# Antibody substitutions against ribonuclease P protein component 2

The target is ribonuclease P protein component 2 from Pyrococcus horikoshii.

Target sequence: MMRKLKTLPPTLRDKNRYIAFEIISDGDFTKDEVKELIWKSSLEVLGETGTAIVKPWLIKFDPNTKTGIVRCDREYVEYLRFALMLVSEFNGKRLIIRTLGVSGTIKRLKRKFLAKYGWK

Starting antibody Fv, with each chain numbered sequentially: VH: EVQLVQSGAEVKKPGSSVKVSCKASGGTFIFSDISWVRQAPGQGLEWMGGIVLLLKKTNYAQKFQGRVTITADESTSTAYMELSSLRSEDTAVYYCAREHGLDGDFYFPSWGQGTLVTVSS VL: NFMLTQPHSVSESPGKTVTISCTRSSGDIGRFFVYWYQQRPGSAPTTVIYRNDKRPSGVPDRFSGSIDSSSNSASLTISGLKTEDEADYYCQSLDSETANNVFGGGTKLTVL

Here is the predicted structure of the unmutated complex.
């Protein structure tokens, strides 16, 4: 077998995963409120050290569709999903966070899970 | 109330290993973060490493990387810290500390009573 | 990859107020919680402040914690100082890059 290996090492690949989510609520939420509620839930469920390991980070939130993208460490996706599932209230507004899907890239995440909400 | 009870004092020779236990009671063990902190005579507190039980993730201070192993046994609610290749500079009181992260609020760390490890020839 | 710097010692008379500083060398001190521990001679540490400014049950309200983002520091303040407050005090915070904990060097509080 004579092949020339021109590849980037696996260690240069992104260590992240991206979760598409929807907020189900009668109330409205700003991006800053969503950032805060994700952070608070992660701290309450995973602890301070666990949050530093999982690295939740809100990438984008569309307040009109109440859909967004949160990033985390690729090894700990299910733990962040667990934390999000436990959210029931923020600033006096009841809500549920439904995860729509997970992908290794934002582009694929949008195409597979957010296109029906008008994401491009 | 969370309580942490550690194993008794030990005298060790240089080059050997020591394994200190930390038995937790109260709360739900797997939602705990367990840290190991040591204090040499007359010195301050030095963080050695810890385990986030829910994530099964250990972290070690660089100074101890390769010599320290932190484990836990959920069935006995006990964390362990093993320090290998002991030197006289490892003579210290070794503490475990526990933080619980479920139930909507974080609470303050609880500390074990300490375990004196003496390394002498 | 940061240090927490505390004064080596502070002293003050009974009934007065003392403040112990804890300065973070890099990264925003307000991003993660600061904890304060009291250690009397011969005893294990106990928590006197958690999550920047909260007191565990049983800690007198004359103990308080605060964060100053402009100086990148935390402070432990003890008012109405009592001789029983004579102890070593340590601050602690998280290194966000490594998820490792960092302790300050400790401050010896002498009362009178």
């Amino acid at each position: 077998m004579m092949r020339k290996l021109k590849t980037l090492p696996p260690t240069l690949r992104d260590k992240n995963r991206y979760i598409a989510f929807e907020i189900i609520s009668d109330g409205d939420f700003t991006k800053d409120e969503v950032k805060e509620l994700i952070w608070k839930s992660s701290l309450e469920v995973l602890g301070e050290t666990g949050t530093a390991i999982v690295k939740p980070w809100l990438i984008k939130f569309d307040p009109n569709t109440k859909t967004g993208i949160v990033r985390c460490d690729r090894e700990y996706v299910e733990y962040l999903r667990f934390a999000l599932m436990l959210v029931s209230e923020f600033n006096g507004k009841r809500l549920i966070i439904r995860t729509l899907g997970v992908s290794g890239t934002i582009k694929r995440l949008k195409r597979k899970f957010l296109a029906k909400y008008g994401w491009k | 109330e969370v309580q942490l009870v550690q194993s008794g004092a030990e005298v060790k020779k240089p080059g050997s290993s020591v394994k200190v236990s930390c038995k937790a009671s109260g709360g739900t063990f797997i939602f705990s973060d367990i840290s190991w902190v040591r204090q040499a005579p007359g010195q301050g507190l030095e963080w050695m490493g810890g385990i986030v039980l829910l994530l099964k993730k250990t972290n070690y201070a660089q100074k101890f990387q390769g010599r320290v192993t932190i484990t836990a046994d959920e069935s006995t609610s006990t964390a362990y810290m093993e320090l290998s290749s002991l030197r006289s500079e490892d003579t210290a009181v070794y503490y475990c500390a526990r933080e619980h992260g479920l139930d909507g609020d974080f609470y303050f760390p609880s500390w074990g009573q300490g375990t004196l490890v003496t390394v002498s020839s | 990859n940061f240090m927490l710097t505390q004064p080596h010692s502070v002293s003050e008379s009974p009934g007065k107020t003392v403040t112990i500083s804890c300065t973070r060398s890099s990264g925003d001190i307000g991003r993660f919680f600061v904890y304060w521990y009291q250690q009397r001679p011969g005893s294990a540490p106990t928590t006197v402040i958690y999550r920047n400014d909260k007191r565990p049950s049983g800690v007198p309200d004359r103990f308080s914690g605060s964060i100053d983002s402009s100086s990148n520091s935390a402070s432990l303040t003890i008012s109405g100082l009592k001789t029983e407050d004579e102890a070593d005090y340590y601050c602690q915070s998280l290194d966000s890059e490594t998820a490792n904990n960092v302790f300050g060097g400790g401050t010896k509080l002498t009362v009178l």

Every structure and outcome here is a computed prediction, and none comes from measurement.

## The heavy-chain loops at target Val45 to Val54

Which is predicted to bind more strongly, the starting design or a variant taking heavy-chain leucine 55 to methionine, asparagine 59 to leucine and glycine 101 to arginine?

The variant appears stronger and becomes the best design so far. Gly101 only grazes target Glu44, whereas Arg101 hydrogen-bonds to the backbone of target Val45 and Leu46 and packs against both and Gly47. Met55 keeps leucine's contacts and Leu59 stays peripheral, so arginine's reach is the likeliest contributor, though it is not isolated.

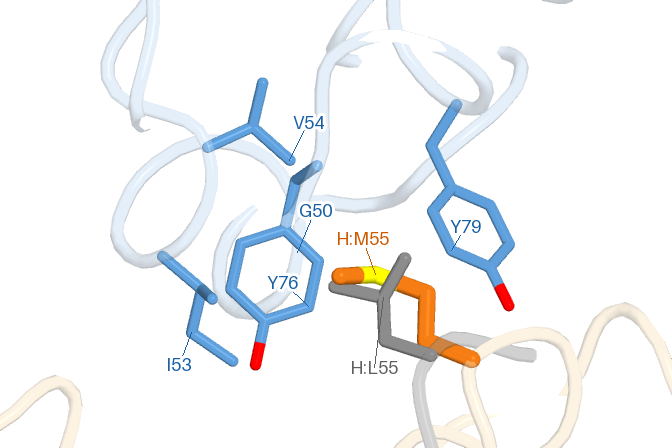
Heavy-chain leucine 55 (gray) to methionine (orange), with target Gly50, Ile53, Val54, Tyr76 and Tyr79 (blue). Each close-up shows one of several predicted models, with close polar atoms joined by dashes; only those that persist from model to model count as bonds in the text.

What is the call on heavy-chain leucine 54 to tyrosine and arginine 101 to phenylalanine, with light-chain leucine 94 to threonine: keep, cut or indifferent?

Cut; predicted binding worsens greatly. Phe101 has no side-chain hydrogen-bond donor and retains only packing against target Val45. Tyr54 trades packing against target Tyr79 for hydrogen bonds. Thr94 still meets target Glu48, but light-chain Phe33 loses its hydrogen bond there, and heavy-chain Glu99 brings a like charge close.

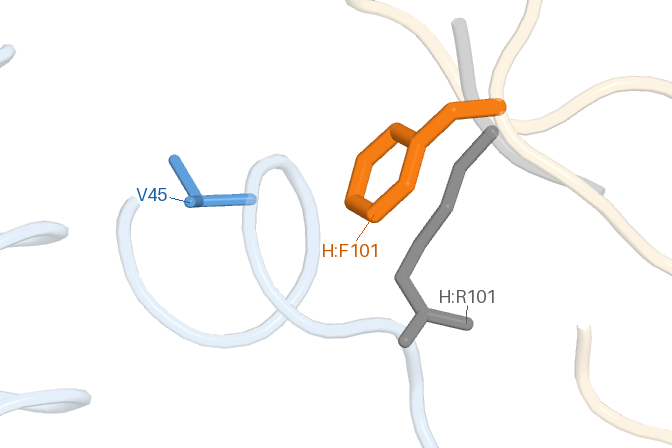
Heavy-chain arginine 101 to phenylalanine beside target Val45, with the old binder overlaid on the new pose.

Does taking heavy-chain methionine 55 to leucine, leucine 59 to asparagine and arginine 101 to histidine improve predicted binding, or is it a liability?

Neither; it is neutral and is not adopted. His101 reproduces arginine's hydrogen bonds and packing, suggesting that a shorter donor can serve. Leu55 covers the same patch as methionine, and Asn59 remains marginal.

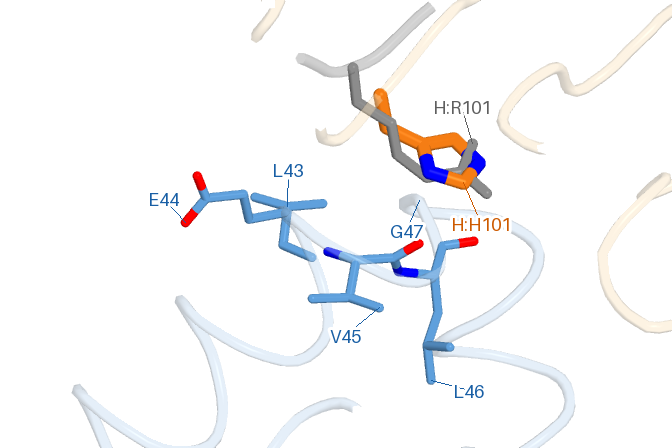
Heavy-chain arginine 101 to histidine, with target Leu43 through Gly47.

How do heavy-chain aspartate 33 to threonine, methionine 55 to leucine and arginine 101 to histidine rank against the best design so far?

Predicted binding looks equivalent, so nothing carries forward. His101 bonds to the target backbone at Glu44, Val45 and Gly47, Leu55 preserves its patch, and Thr33 is as peripheral as aspartate.

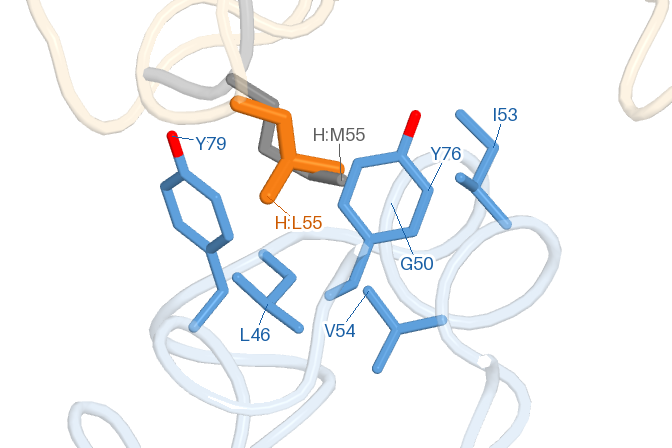
Heavy-chain methionine 55 to leucine, with target Leu46, Ile53, Tyr76 and Tyr79.

## The heavy-chain contacts and their neighbors

Should heavy-chain leucine 59 to asparagine, phenylalanine 106 to leucine and tyrosine 107 to alanine be kept, cut or treated with indifference?

Cut; modelled binding worsens. The contacts do not explain this: position 59 only brushes the target, and 106 and 107 have no steady contact before or after. The two rings may support the loop's shape.

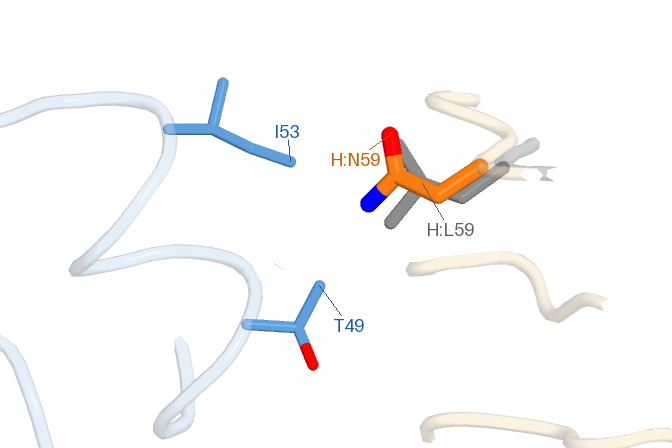
Heavy-chain leucine 59 to asparagine, with target Thr49 and Ile53.

Are heavy-chain aspartate 33 to tyrosine, leucine 54 to valine and methionine 55 to isoleucine an improvement or a liability?

They are a predicted liability and are dropped. Tyr33 gains packing against target Thr49, but Val54 shifts from target Tyr79 to Leu46, and Ile55 loses target Gly50 and Val54. Heavy-chain Arg101 also loses both hydrogen bonds. Side chains that branch close to the backbone may fit poorly at 54 and 55.

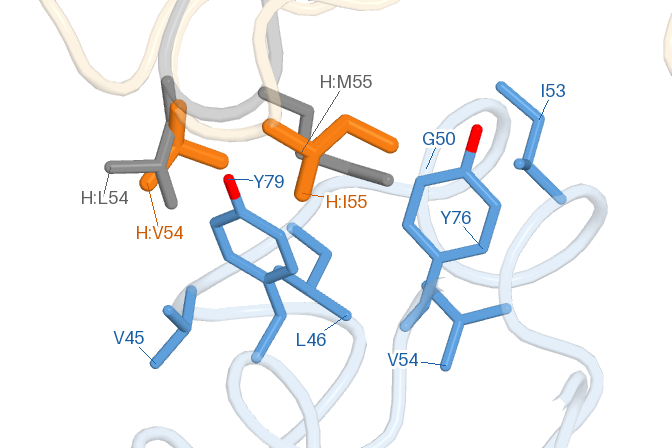
Heavy-chain methionine 55 to isoleucine and leucine 54 to valine, with target Leu46, Ile53, Tyr76 and Tyr79.

Which should bind more strongly, the best design so far or a variant taking heavy-chain methionine 55 to leucine, arginine 101 to asparagine and phenylalanine 108 to tyrosine, plus light-chain alanine 99 to valine?

Neither; they are computed to be about equal, and the variant is set aside. Asn101 only skims the stretch arginine holds, while the other three substitutions leave their contacts unchanged. Heavy-chain Leu102 may compensate by gaining a backbone hydrogen bond with target Glu44 and packing against Phe82.

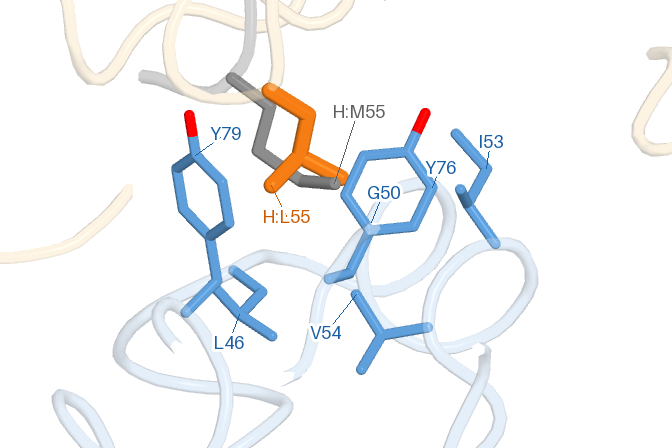
Heavy-chain methionine 55 to leucine, with target Gly50, Ile53, Val54 and Tyr79.

Keep, cut or indifferent: heavy-chain histidine 100 to asparagine and arginine 101 to asparagine, with light-chain glutamate 97 to serine?

Cut; binding is expected to weaken. Asn101 still bonds to the target backbone, now at Leu46 and Gly47, and neither of the other positions steadily touches the target before or after. The contacts offer no clear cause.

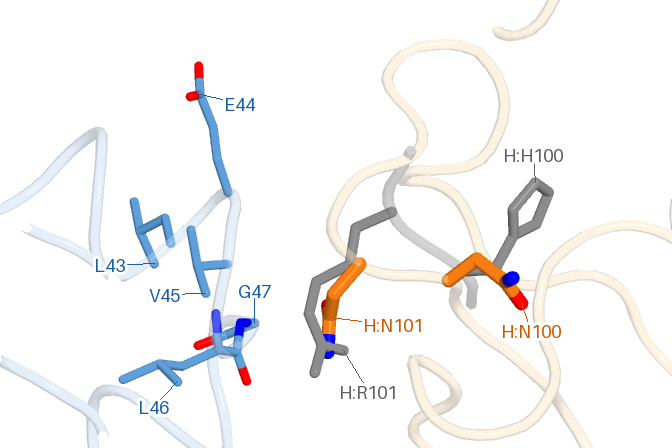
Heavy-chain arginine 101 and histidine 100, each to asparagine, with target Leu43 through Gly47.

Does predicted binding gain or suffer from heavy-chain methionine 55 to leucine, arginine 101 to histidine and aspartate 103 to asparagine, with light-chain alanine 99 to valine?

It gains slightly, and all four enter the best design so far. His101 packs against target Leu46 and Gly47 without arginine's hydrogen bonds, while Leu55 and Val99 match their predecessors' contacts. Asn103 now brushes target Glu44, so removing aspartate's charge may ease repulsion.

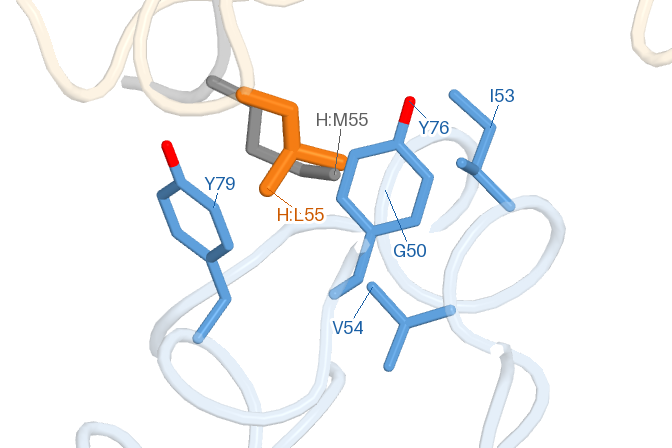
Heavy-chain methionine 55 to leucine, with target Gly50, Ile53, Val54, Tyr76 and Tyr79.

Where do heavy-chain leucine 59 to asparagine and glycine 104 to lysine, with light-chain asparagine 101 to tryptophan, rank against the best design so far?

They are level in predicted binding and are not retained. Light-chain Trp101 adds a hydrogen bond to target Thr49, Asn59 stays marginal, and Lys104 finds no steady partner. Light-chain Arg31 nears the like charge of target Lys6, possibly offsetting the new bond.

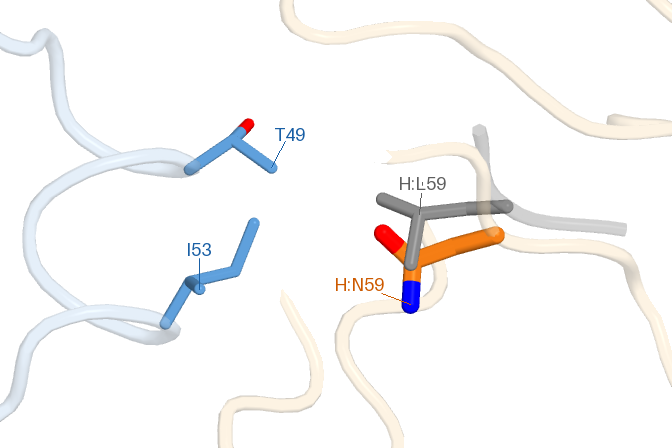
Heavy-chain leucine 59 to asparagine, with target Thr49 and Ile53.

## Around target Tyr79 and Phe82

What is the call on heavy-chain leucine 54 to glutamate, histidine 101 to serine and asparagine 103 to histidine?

Cut; computed binding falls sharply. Glu54 still meets target Tyr79 and adds a backbone hydrogen bond, but placing a charge in leucine's nonpolar spot may be costly. Ser101 bonds to target Val45 yet loses packing against Gly47, and His103 moves from target Glu44 to Phe82. No single substitution can be blamed.

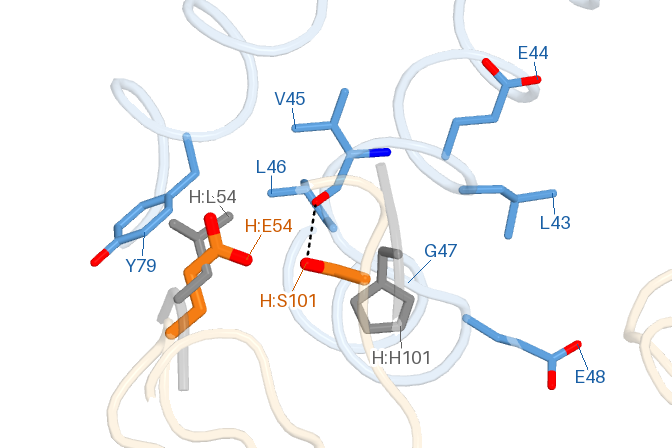
Heavy-chain histidine 101 to serine and leucine 54 to glutamate, with target Leu43 through Glu48 and Tyr79.

Do heavy-chain leucine 54 to methionine, leucine 55 to methionine and leucine 59 to asparagine help or hinder?

Neither; predicted binding is flat, and the leucines stay. The methionines keep the old contacts, with Met54 adding target Phe82 and Met55 adding target Leu46, while Asn59 remains peripheral. Flexible nonpolar side chains appear to suit this patch, though the extra reach brings no evident gain.

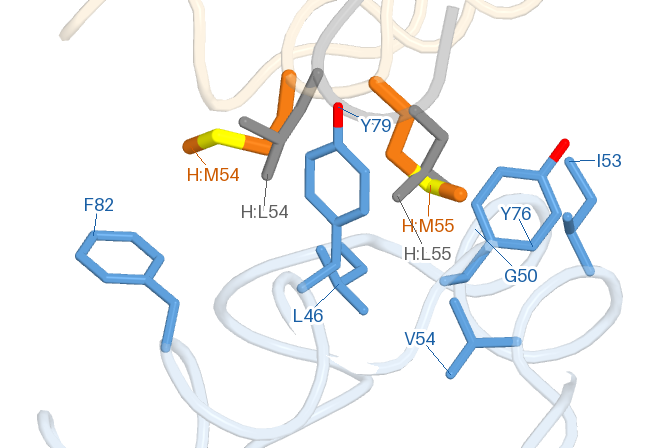
Heavy-chain leucines 54 and 55 to methionine, with target Leu46, Ile53, Tyr79 and Phe82.

## Both chains around target Glu44 to Ala52

Which is expected to bind more strongly, the best design so far or a variant taking heavy-chain aspartate 33 to threonine and glycine 104 to lysine, plus light-chain phenylalanine 32 to serine?

The variant appears slightly stronger and is carried forward. Thr33 stays peripheral, Lys104 newly grazes target Glu44, and Ser32 gives up phenylalanine's packing against target Glu48. A more positive binder may suit these glutamates, although both heavy-chain substitutions also occur in earlier neutral variants.

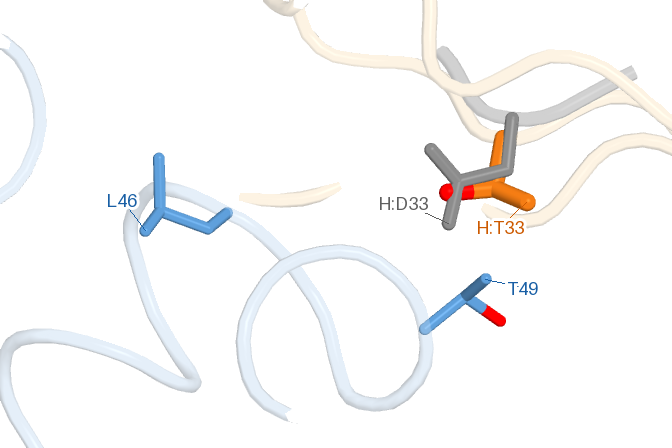
Heavy-chain aspartate 33 to threonine, with target Leu46 and Thr49.

Keep, cut or indifferent: heavy-chain tyrosine 107 to lysine, with light-chain leucine 94 to tyrosine and serine 96 to phenylalanine?

Cut; predicted binding worsens. Tyr94 extends leucine's contact with target Glu48 to Thr49 and Ala52, and Phe96 packs against target Trp39, Glu48 and Ala52, where serine hardly reaches. Lys107, like tyrosine, only brushes target Glu44. The cost may lie in losing that ring, or in heavy-chain Glu99 approaching target Glu48.

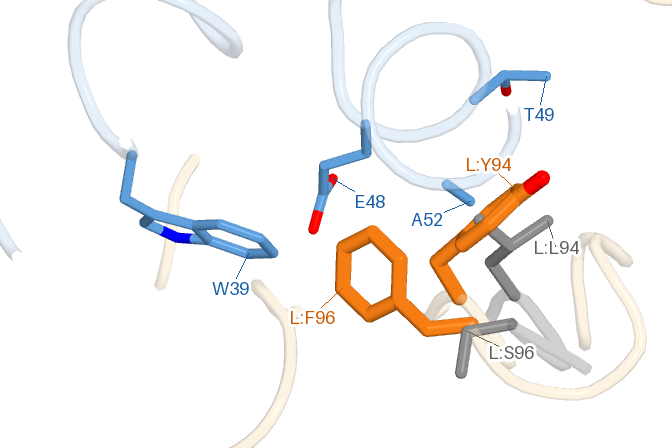
Light-chain leucine 94 to tyrosine and serine 96 to phenylalanine, with target Trp39, Glu48, Thr49 and Ala52.

Do heavy-chain leucine 59 to tryptophan and histidine 101 to tryptophan, with light-chain valine 99 to phenylalanine, improve modelled binding, or are they a liability?

They are a large predicted liability and are discarded. Trp59, Trp101 and Phe99 add packing against target Thr49, Glu44 and Ile53, respectively. However, the hydrogen bond His101 makes to target Val45 in the best design so far disappears, as does heavy-chain Leu102's hold on target Glu44 and Val45. The bulk may disturb the loop's fit.

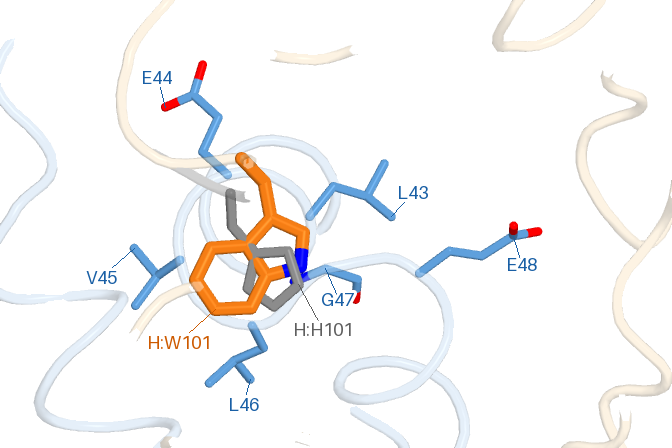
Heavy-chain histidine 101 to tryptophan, with target Leu43 through Glu48.

## The whole interface

The overall best design carries heavy-chain Thr33, Leu59, His101, Asn103 and Lys104, with light-chain Ser32 and Val99. It is predicted to bind far better than the start, and its interface is modelled with confidence.

Final sequence: VH: EVQLVQSGAEVKKPGSSVKVSCKASGGTFIFSTISWVRQAPGQGLEWMGGIVLLLKKTLYAQKFQGRVTITADESTSTAYMELSSLRSEDTAVYYCAREHHLNKDFYFPSWGQGTLVTVSS VL: NFMLTQPHSVSESPGKTVTISCTRSSGDIGRSFVYWYQQRPGSAPTTVIYRNDKRPSGVPDRFSGSIDSSSNSASLTISGLKTEDEADYYCQSLDSETVNNVFGGGTKLTVL

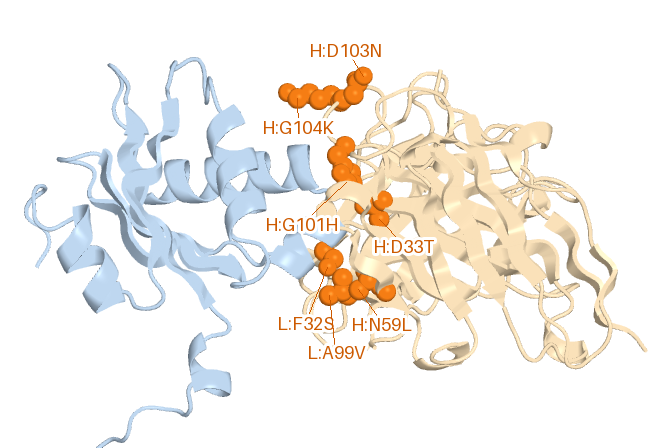
The final complex, with the target pale blue, the binder pale orange and side chains differing from the start as orange spheres.

The predictions favor leucine or methionine at heavy-chain 54 and 55, against the patch formed by target Gly50, Ile53, Val54, Tyr76 and Tyr79, with heavy-chain Val52 and Lys57 alongside. At heavy-chain 101 they favor histidine or arginine, which can both pack against and hydrogen-bond to the target backbone around Val45 to Gly47, beside heavy-chain Leu102's backbone bond to target Glu44. Nonpolar light-chain residues complete the site: Phe33 and Leu94 meet target Glu48, and Val99 meets target Ala52.

The predictions disfavor variants with tyrosine, glutamate or valine at heavy-chain 54, isoleucine at 55, phenylalanine, tryptophan or serine at 101, or a replacement for Tyr107. Because the substitutions come in groups, each warning is an inference. Added aromatic packing does not by itself signal stronger predicted binding, especially when hydrogen bonds to the target backbone are lost.